Client: My target is the ABC transporter domain of Escherichia coli CydC: LTLRDVQFTYPEQSQQALKGISLQVNAGEHIAILGRTGCGKSTLLQQLTRAWDPQQGEILLNDSPIASLNEAALRQTISVVPQRVHLFSATLRDNLLLASPGSSDEALSEILRRVGLEKLLEDAGLNSWLGEGGRQLSGGELRRLAIARALLHDAPLVLLDEPTEGLDATTESQILELLAEMMREKTVLMVTHRLRGLSRFQQIIVMDNGQIIEQGTHAELLARQGRYYQFKQG

My starting binder is this nanobody: ELQLVESGGGLVQAGGSLTVSCAASGRTFEIEYMGWSRQAPGKERELVAVISGIGYTIYADTVKGRFTISRDNAKNTLYLQMNSLKPEDTAMYYCAASVPWGEKKHYWGQGTQVTVSG

This is the structural model for those sequences.
């Protein structure tokens, strides 16, 4: 994944949301994008899924322009773990098969065990009702379900949108460890405003006002005592 | 901006068939799921059918075996084929799309009325 001078302004707005983003992500790398609300990190993810296309610059997947991919090819390449996880008024099985329609019950049960959701299999199993009147899921359980969907989808690039937002520190640590273990063979791009767990990432990108202002490992950025260091202190 | 426009509603006799459609325009790449919901007078809106971007479908129990959801990606059009219609199917049928990004997570059309007489 390569971004070259990506610039974007939302319709009917005068300020650029992305002011020339250049970034190289190699296969199998885990990259974190850190920044405060409004820095452009969500807009960047929207460029990668083509919800918006850049007005200037280019985005390349394996040296091919992302704009040359049709919708099916893009969906095969990129999985999204959204910030808000939607549960459909349906069974647990149906809520997983949305991500991978051909998966067997054995595969679904195994992925649930791997993401730590085996308790959902008690009683009615995969027939458990998740709609109105059914099993209610905690924030941590919802995030694990979203991770399960992404793993079942099995795309080589995974985009994570604030995967630990609203979680307590213990649950956040558990989710971050789960992501590191279950997606180690994947290329991962995570946007967050939280610093917990970032020492495991190959690169940390600090964004501000639509620009990349710092880039490096956790240790390198702490040593520079710049914006990342300030986030750590505050 | 993503826009959804329904069409094809109307009056039909019980036991009959009707197809409603929903044309999607704008940034359709951001659509994660599409579906149909319906709302009868005095009732809450209920899910009728959902189709994912990879083609998996979910149906409400009340319509299983009678309704078929499909999507033509080339035309960015969602369809709901309704067979063996019952008076209980009378409702305003809304097209919906779910997106993963932004403040607005769900987009709705204006709806198309389906009335089943008999």
């Amino acid at each position: 994944l390569t971004l070259r001078d990506v610039q974007f302004t939302y319709p009917e707005q005068s300020q650029q949301a992305l002011k020339g983003i250049s970034l190289q992500v190699n296969a199998g790398e885990h990259i974190a994008i850190l920044g405060r609300t409004g820095c452009g990190k969500s807009t960047l993810l929207q460029q990668l899924t083509r919800a918006w296309d850049p007005q200037q610059g280019e985005i390349l997947l394996n040296d091919s322009p992302i704009a040359s991919l049709n919708e099916a090819a893009l969906r095969q390449t990129i999985s999204v773990v959204p910030q808000r996880v939607h549960l459909f008024s349906a069974t647990l099985r149906d809520n997983l098969l949305l991500a991978s329609p051909g998966s067997s019950d054995e595969a679904l049960s195994e992925i649930l065990r791997r993401v730590g959701l085996e308790k959902l299999l008690e009683d009615a199993g995969l027939n458990s009702w998740l709609g109105e009147g059914g099993r209610q899921l905690s924030g941590g359980e919802l995030r694990r379900l979203a991770i399960a969907r992404a793993l079942l989808h099995d795309a080589p690039l995974v985009l994570l949108d604030e995967p630990t937002e609203g979680l307590d520190a213990t649950t956040e640590s558990q989710i971050l460890e789960l992501l590191a273990e279950m997606m180690r063979e994947k290329t991962v791009l995570m946007v967050t405003h939280r610093l917990r767990g970032l020492s495991r990432f190959q690169q940390i990108i600090v964004m501000d006002n639509g620009q990349i202002i710092e880039q490096g490992t956790h240790a390198e950025l702490l040593a520079r005592q710049g914006r990342y260091y300030q986030f750590k202190q505050g | 901006e993503l826009q959804l426009v329904e069409s094809g509603g109307g009056l039909v006799q019980a036991g009959g068939s009707l197809t409603v459609s929903c044309a999607a325009s704008g940034r359709t790449f951001e659509i994660e799921y599409m579906g149909w919901s319906r709302q009868a007078p005095g009732k809450e809106r209920e899910l009728v059918a959902v189709i994912s971007g990879i083609g998996y479908t979910i149906y409400a129990d009340t319509v299983k075996g009678r309704f078929t959801i499909s999507r033509d990606n080339a035309k960015n059009t969602l369809y709901l084929q309704m067979n063996s219609l019952k008076p209980e199917d009378t409702a305003m049928y809304y097209c919906a799309a779910s997106v993963p990004w932004g403040e607005k997570k769900h987009y709705w059309g204006q709806g198309t009325q389906v009335t089943v007489s008999g």

What is the site like?

Consultant: Numbered sequentially along each chain, it includes target helix residues L45, Q46 and T49 and strand residues V80 and D161, which meet CDR3. Target loop residue F88 and helix residues D94, L97 and L98 meet CDR2, while CDR1 lies along target R50 to W52. The interfaces are model-generated and the binding effects predicted from them, not measured. Each step is compared with the reference, the best design so far.

Client: I begin with E30D/S52F. Binder E30 rests on target A51, and binder S52 grazes target L98. Does the pair hurt binding?

Consultant: Yes, it hurts predicted binding, so the start remains the reference. The variant has no reliable pose, and neither substitution can be singled out.

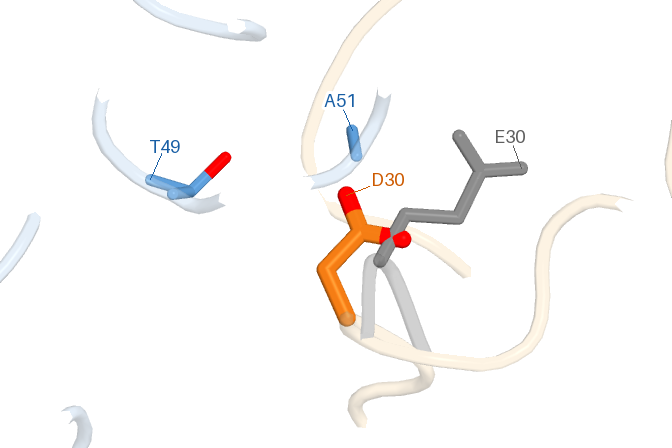
E30D near target T49 and A51, with the old side chain gray, the new one orange and target residues blue. These views use one predicted model apiece and draw its polar contacts as dashes; the text counts only contacts that most of the models share.

Client: Binder Y56 hydrogen-bonds to target D94 and packs against D94, L97, L98 and P101; binder G102 brushes target Q46. Is Y56R/G102A tighter or looser than the reference?

Consultant: Looser, by prediction. Its contacts are uncertain, though arginine's charge may suit that largely nonpolar patch poorly.

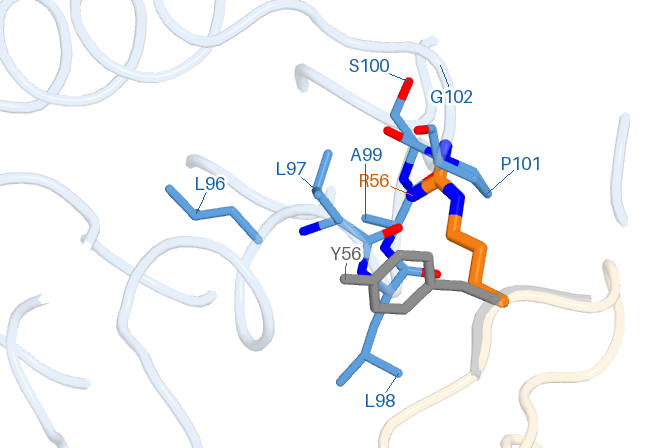
Y56R laid onto the reference pose, near target L97, L98 and P101.

Client: Binder R27 hydrogen-bonds to the target's A51 backbone and lies against its W52; binder G53 just reaches target R75. Is binding better after R27F/G53W, or not?

Consultant: Not better; it is predicted to be about the same, so the reference stays. Binder F27 finds no steady partner, W53 packs against target R75 and H153, and binder K105 leaves target R84. Gains and losses may cancel.

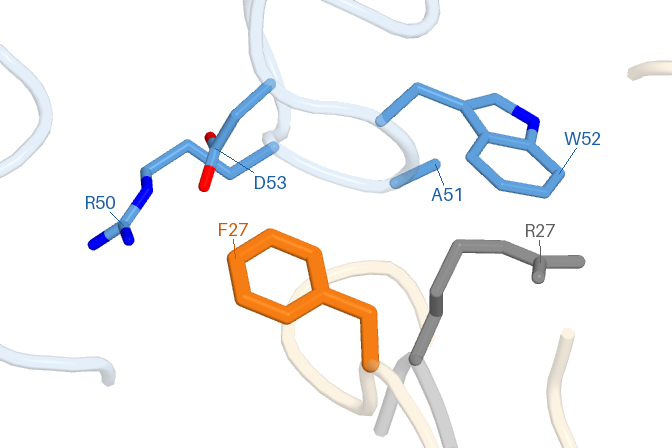
R27F beside target R50, A51, W52 and D53.

Client: R27I/Y56D replaces that same arginine and the tyrosine on target D94 and its neighbors. Would it strengthen the grip?

Consultant: No, the modelled grip weakens. There is no trustworthy pose, but an aspartate could be repelled by target D94.

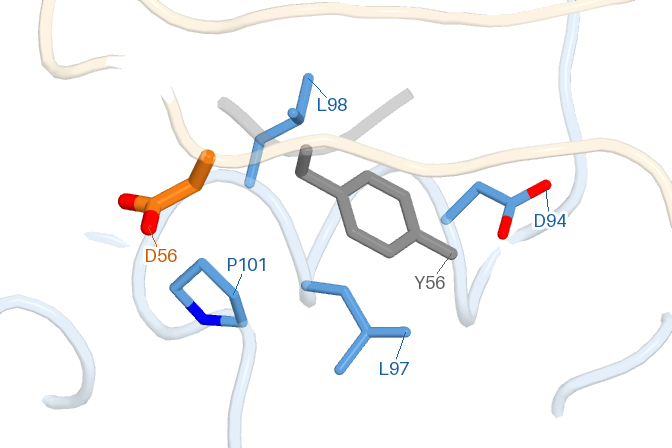
Y56D with target D94, L97, L98 and P101.

Client: Binder V50 sits against target F88. Does V50G hurt binding?

Consultant: Yes, it is expected to. The new contacts are unresolved, but glycine presumably removes nonpolar support for that ring.

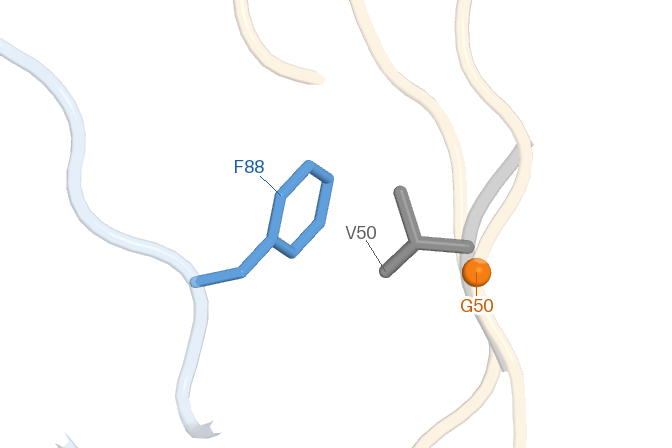
V50G beside target F88.

Client: S52P/Y56M changes two binder residues that touch target L98, the serine only lightly. Tighter or looser?

Consultant: Looser, as computed, with no dependable pose. Methionine lacks tyrosine's hydroxyl and proline might distort CDR2; either could be responsible.

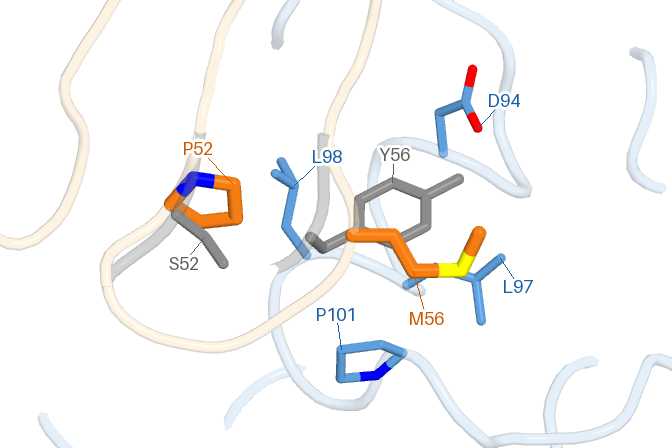
S52P/Y56M laid onto the reference pose, with target D94, L97, L98 and P101.

Client: Binder I31 hydrogen-bonds through its backbone to target R75. Binder W101 nestles among target L45, Q46, T49, V80 and D161, hydrogen-bonding to T49. Is binding better after I31Q/W101Y?

Consultant: No, predicted binding is worse. The variant cannot be placed reliably, so contacts offer no explanation.

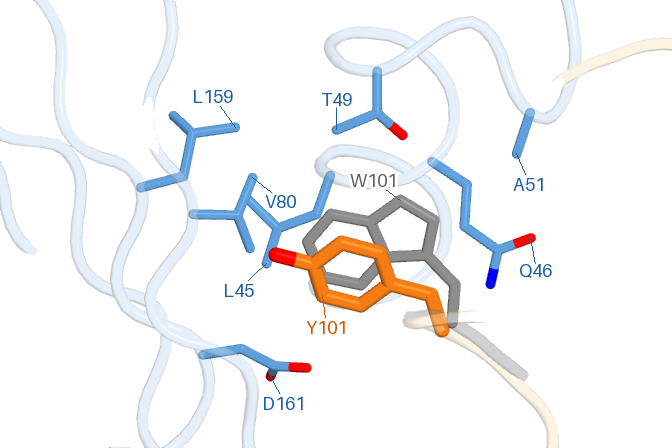
W101Y among target L45, Q46, T49, V80 and D161.

Client: W101L/K105T replaces the tryptophan in that pocket and the lysine lying against target R84. Would it strengthen the grip?

Consultant: Yes, the predicted grip is far stronger, and this becomes the reference. Binder L101 touches the same pocket residues without the hydrogen bond, while T105 only skims target R84. Leucine may fit more comfortably, though this step cannot divide the credit between the substitutions.

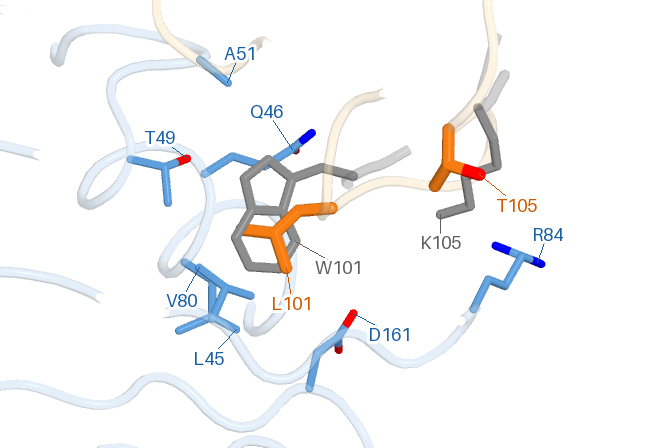
W101L/K105T with target L45, Q46, T49, V80, R84 and D161.

Client: Binder S98 makes only glancing contact with target H86. Does S98Y hurt binding?

Consultant: No, it is predicted to help, and it joins the reference. Binder Y98 lies against target H86 and F88, probably covering aromatic surface that serine is too small to reach.

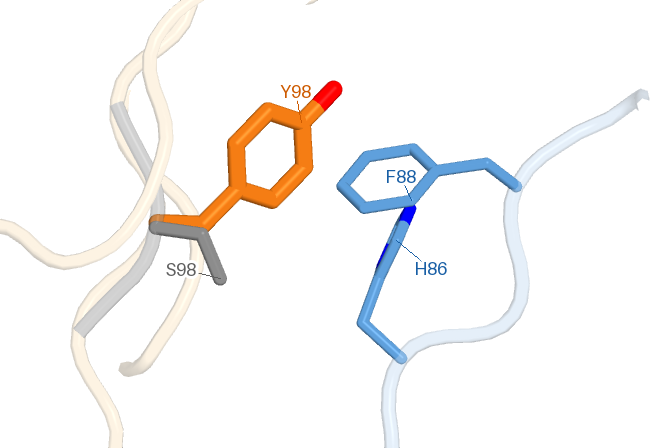
S98Y beside target H86 and F88.

Client: Binder L101 occupies the pocket around target L45 and V80. Is L101H tighter or looser than the reference?

Consultant: Far looser in the prediction, so leucine stays. Histidine keeps only the contact with target D161. Its polar ring seems a poor match for the pocket's nonpolar side.

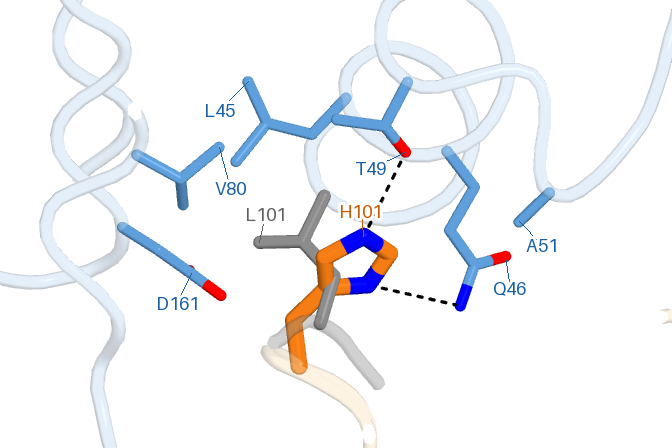
L101H among target L45, Q46, T49, V80 and D161.

Client: Binder F29 lies against target R50 and E71, and binder V50 against target F88. Is binding better after F29Q/V50I, or not?

Consultant: It is computed to be worse. Binder Q29 hardly reaches those partners, while I50 still meets target F88. Binder H106 loses its hydrogen bond and packing with target H86, which gains a bond to the binder's T105 backbone. Losing the phenyl ring may be the cost, but isoleucine could contribute.

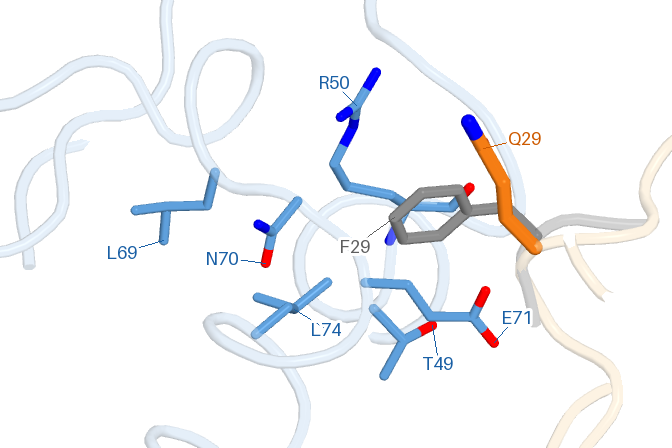
F29Q near target R50, N70, E71 and L74.

Client: Binder I54 rests on target P101, and binder H106 packs against and hydrogen-bonds to target H86. Would I54G/H106E strengthen the grip?

Consultant: Yes, modelled binding strengthens, and both are carried forward. The new residues make only faint contact, G54 with target R75 and P101, E106 with target H86. However, binder S52 now packs against target L98, and the binder's T105 backbone bonds to target H86. Target R75 trades its bond to the binder's I31 backbone for one to G53. The loops may settle more favorably, though neither substitution is tested alone.

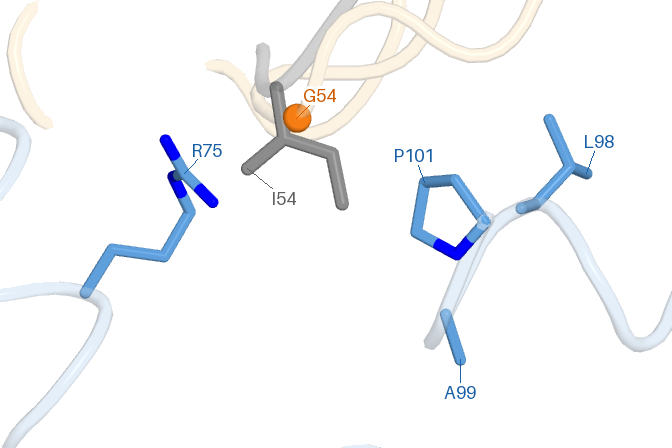
I54G near target R75, L98, A99 and P101.

Client: Binder Y56 still bonds to target D94 and covers L97, L98 and P101. Does Y56I hurt binding?

Consultant: Yes, the predicted loss is large. Isoleucine retains only target L98 and P101, and binder S52 comes off target L98. A new contact between binder F29 and target L74 does not compensate. Tyrosine's reach and hydroxyl probably both matter.

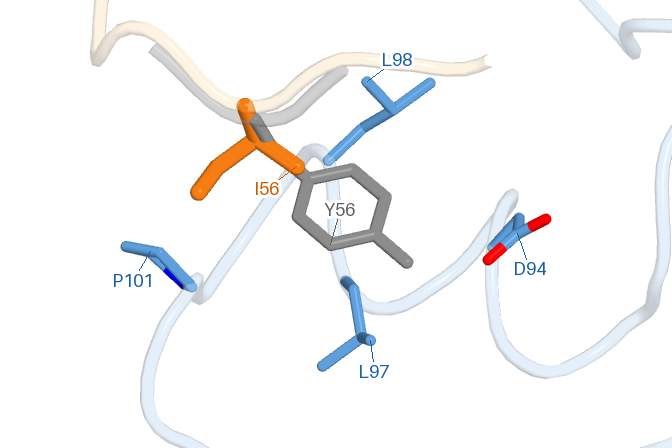
Y56I with target D94, L97, L98 and P101.

Client: Y56T/I58S changes that tyrosine along with binder I58, which contacts target A90, D94 and L98. Tighter or looser?

Consultant: Much looser, by prediction. Binder T56 touches target L97 and L98, S58 contacts and hydrogen-bonds to target D94, and binder V50 picks up target L98. A bond to D94 apparently cannot replace the packing of the larger side chains.

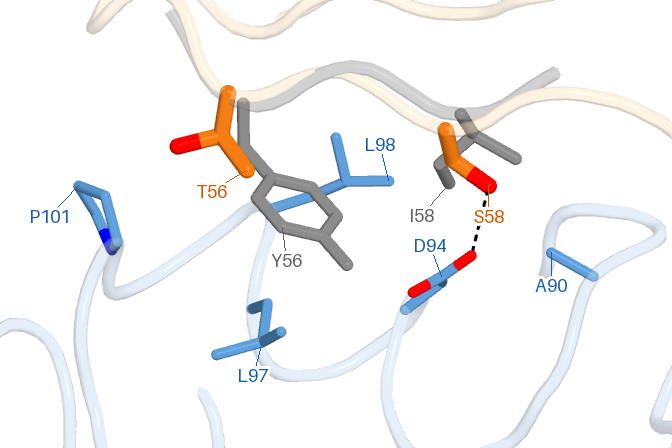
Y56T/I58S with target A90, D94, L97, L98 and P101.

Client: What about Y56L, at that same patch around target D94 and L98? Is binding better, or not?

Consultant: It is expected to be far worse. Leucine contacts target L98, A99, S100 and P101 but misses D94 and L97. Binder I58 also loses target A90, and binder R71 comes near the like-charged target R75. Nonpolar bulk alone seems insufficient here.

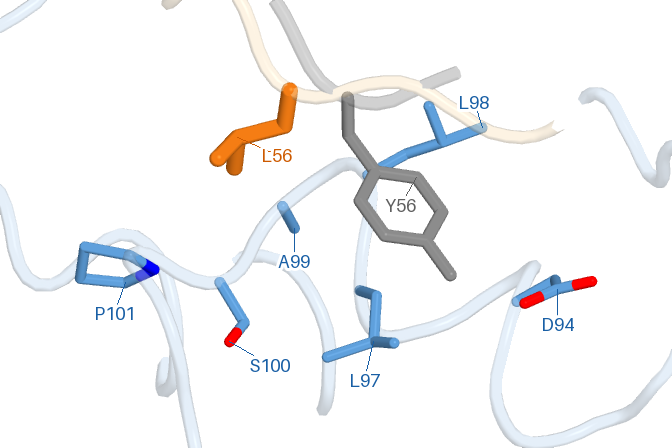
Y56L near target D94 and L97 through P101.

Client: I58R/L101W replaces the isoleucine on target A90, D94 and L98, and the leucine in the pocket by target L45. Would it strengthen the grip?

Consultant: No, the computed grip is far weaker. Binder R58 forms a salt bridge with target D94 but gives up A90 and L98. Binder W101 bonds to target T49 and reaches L159 while losing Q46. Binder L47 and Y98 come off target S89 and F88, respectively, and binder T105 loses its bond to target H86. The new polar bonds probably cannot repay these losses, though the blame cannot be split.

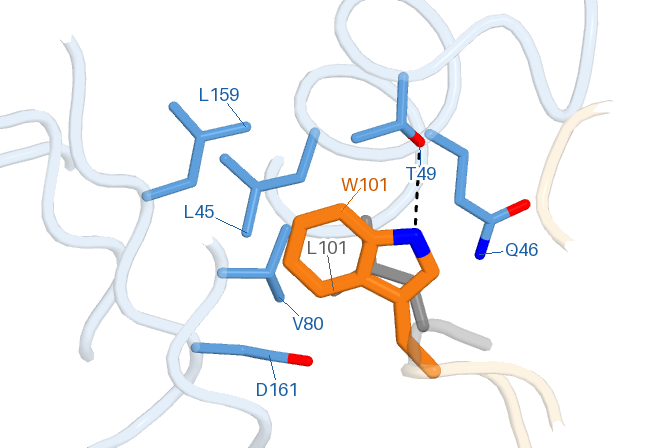
L101W among target L45, Q46, T49, V80, L159 and D161.

Client: Which design is best overall?

Consultant: The one carrying I54G/S98Y/W101L/K105T/H106E, which has a confidently modelled interface and is predicted to bind far better than the start: ELQLVESGGGLVQAGGSLTVSCAASGRTFEIEYMGWSRQAPGKERELVAVISGGGYTIYADTVKGRFTISRDNAKNTLYLQMNSLKPEDTAMYYCAAYVPLGEKTEYWGQGTQVTVSG

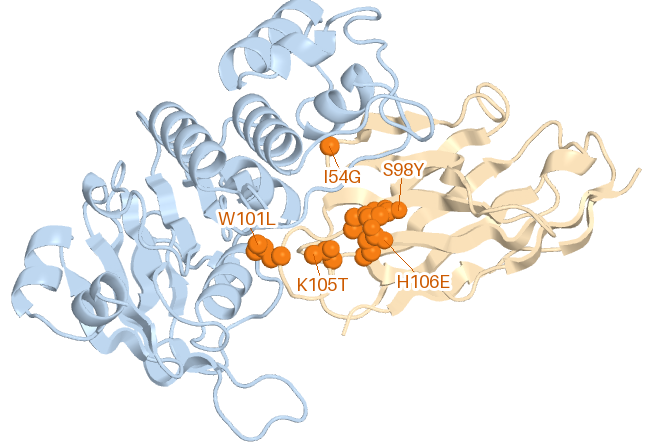
The whole final complex, with the target pale blue, the binder pale orange and side chains that differ from the start as orange spheres.

Client: So what does this target want from a binder?

Consultant: The predictions favor tyrosine at binder position 56, pairing a ring on target L97, L98 and P101 with a hydrogen bond to D94. They favor a compact nonpolar leucine at binder 101, in the pocket by target L45 and V80, and an aromatic tyrosine at binder 98 against target H86 and F88. Binder V50 supplies further nonpolar support for target F88.

Less certainly, because the evidence comes from paired substitutions, they favor keeping binder F29 and I58 for packing, and adopting G54, T105 and E106, which accompany backbone bonds to target R75 and H86. They argue against replacing binder Y56, putting histidine at 101 or glycine at 50, and trading broad packing for an isolated hydrogen bond or salt bridge.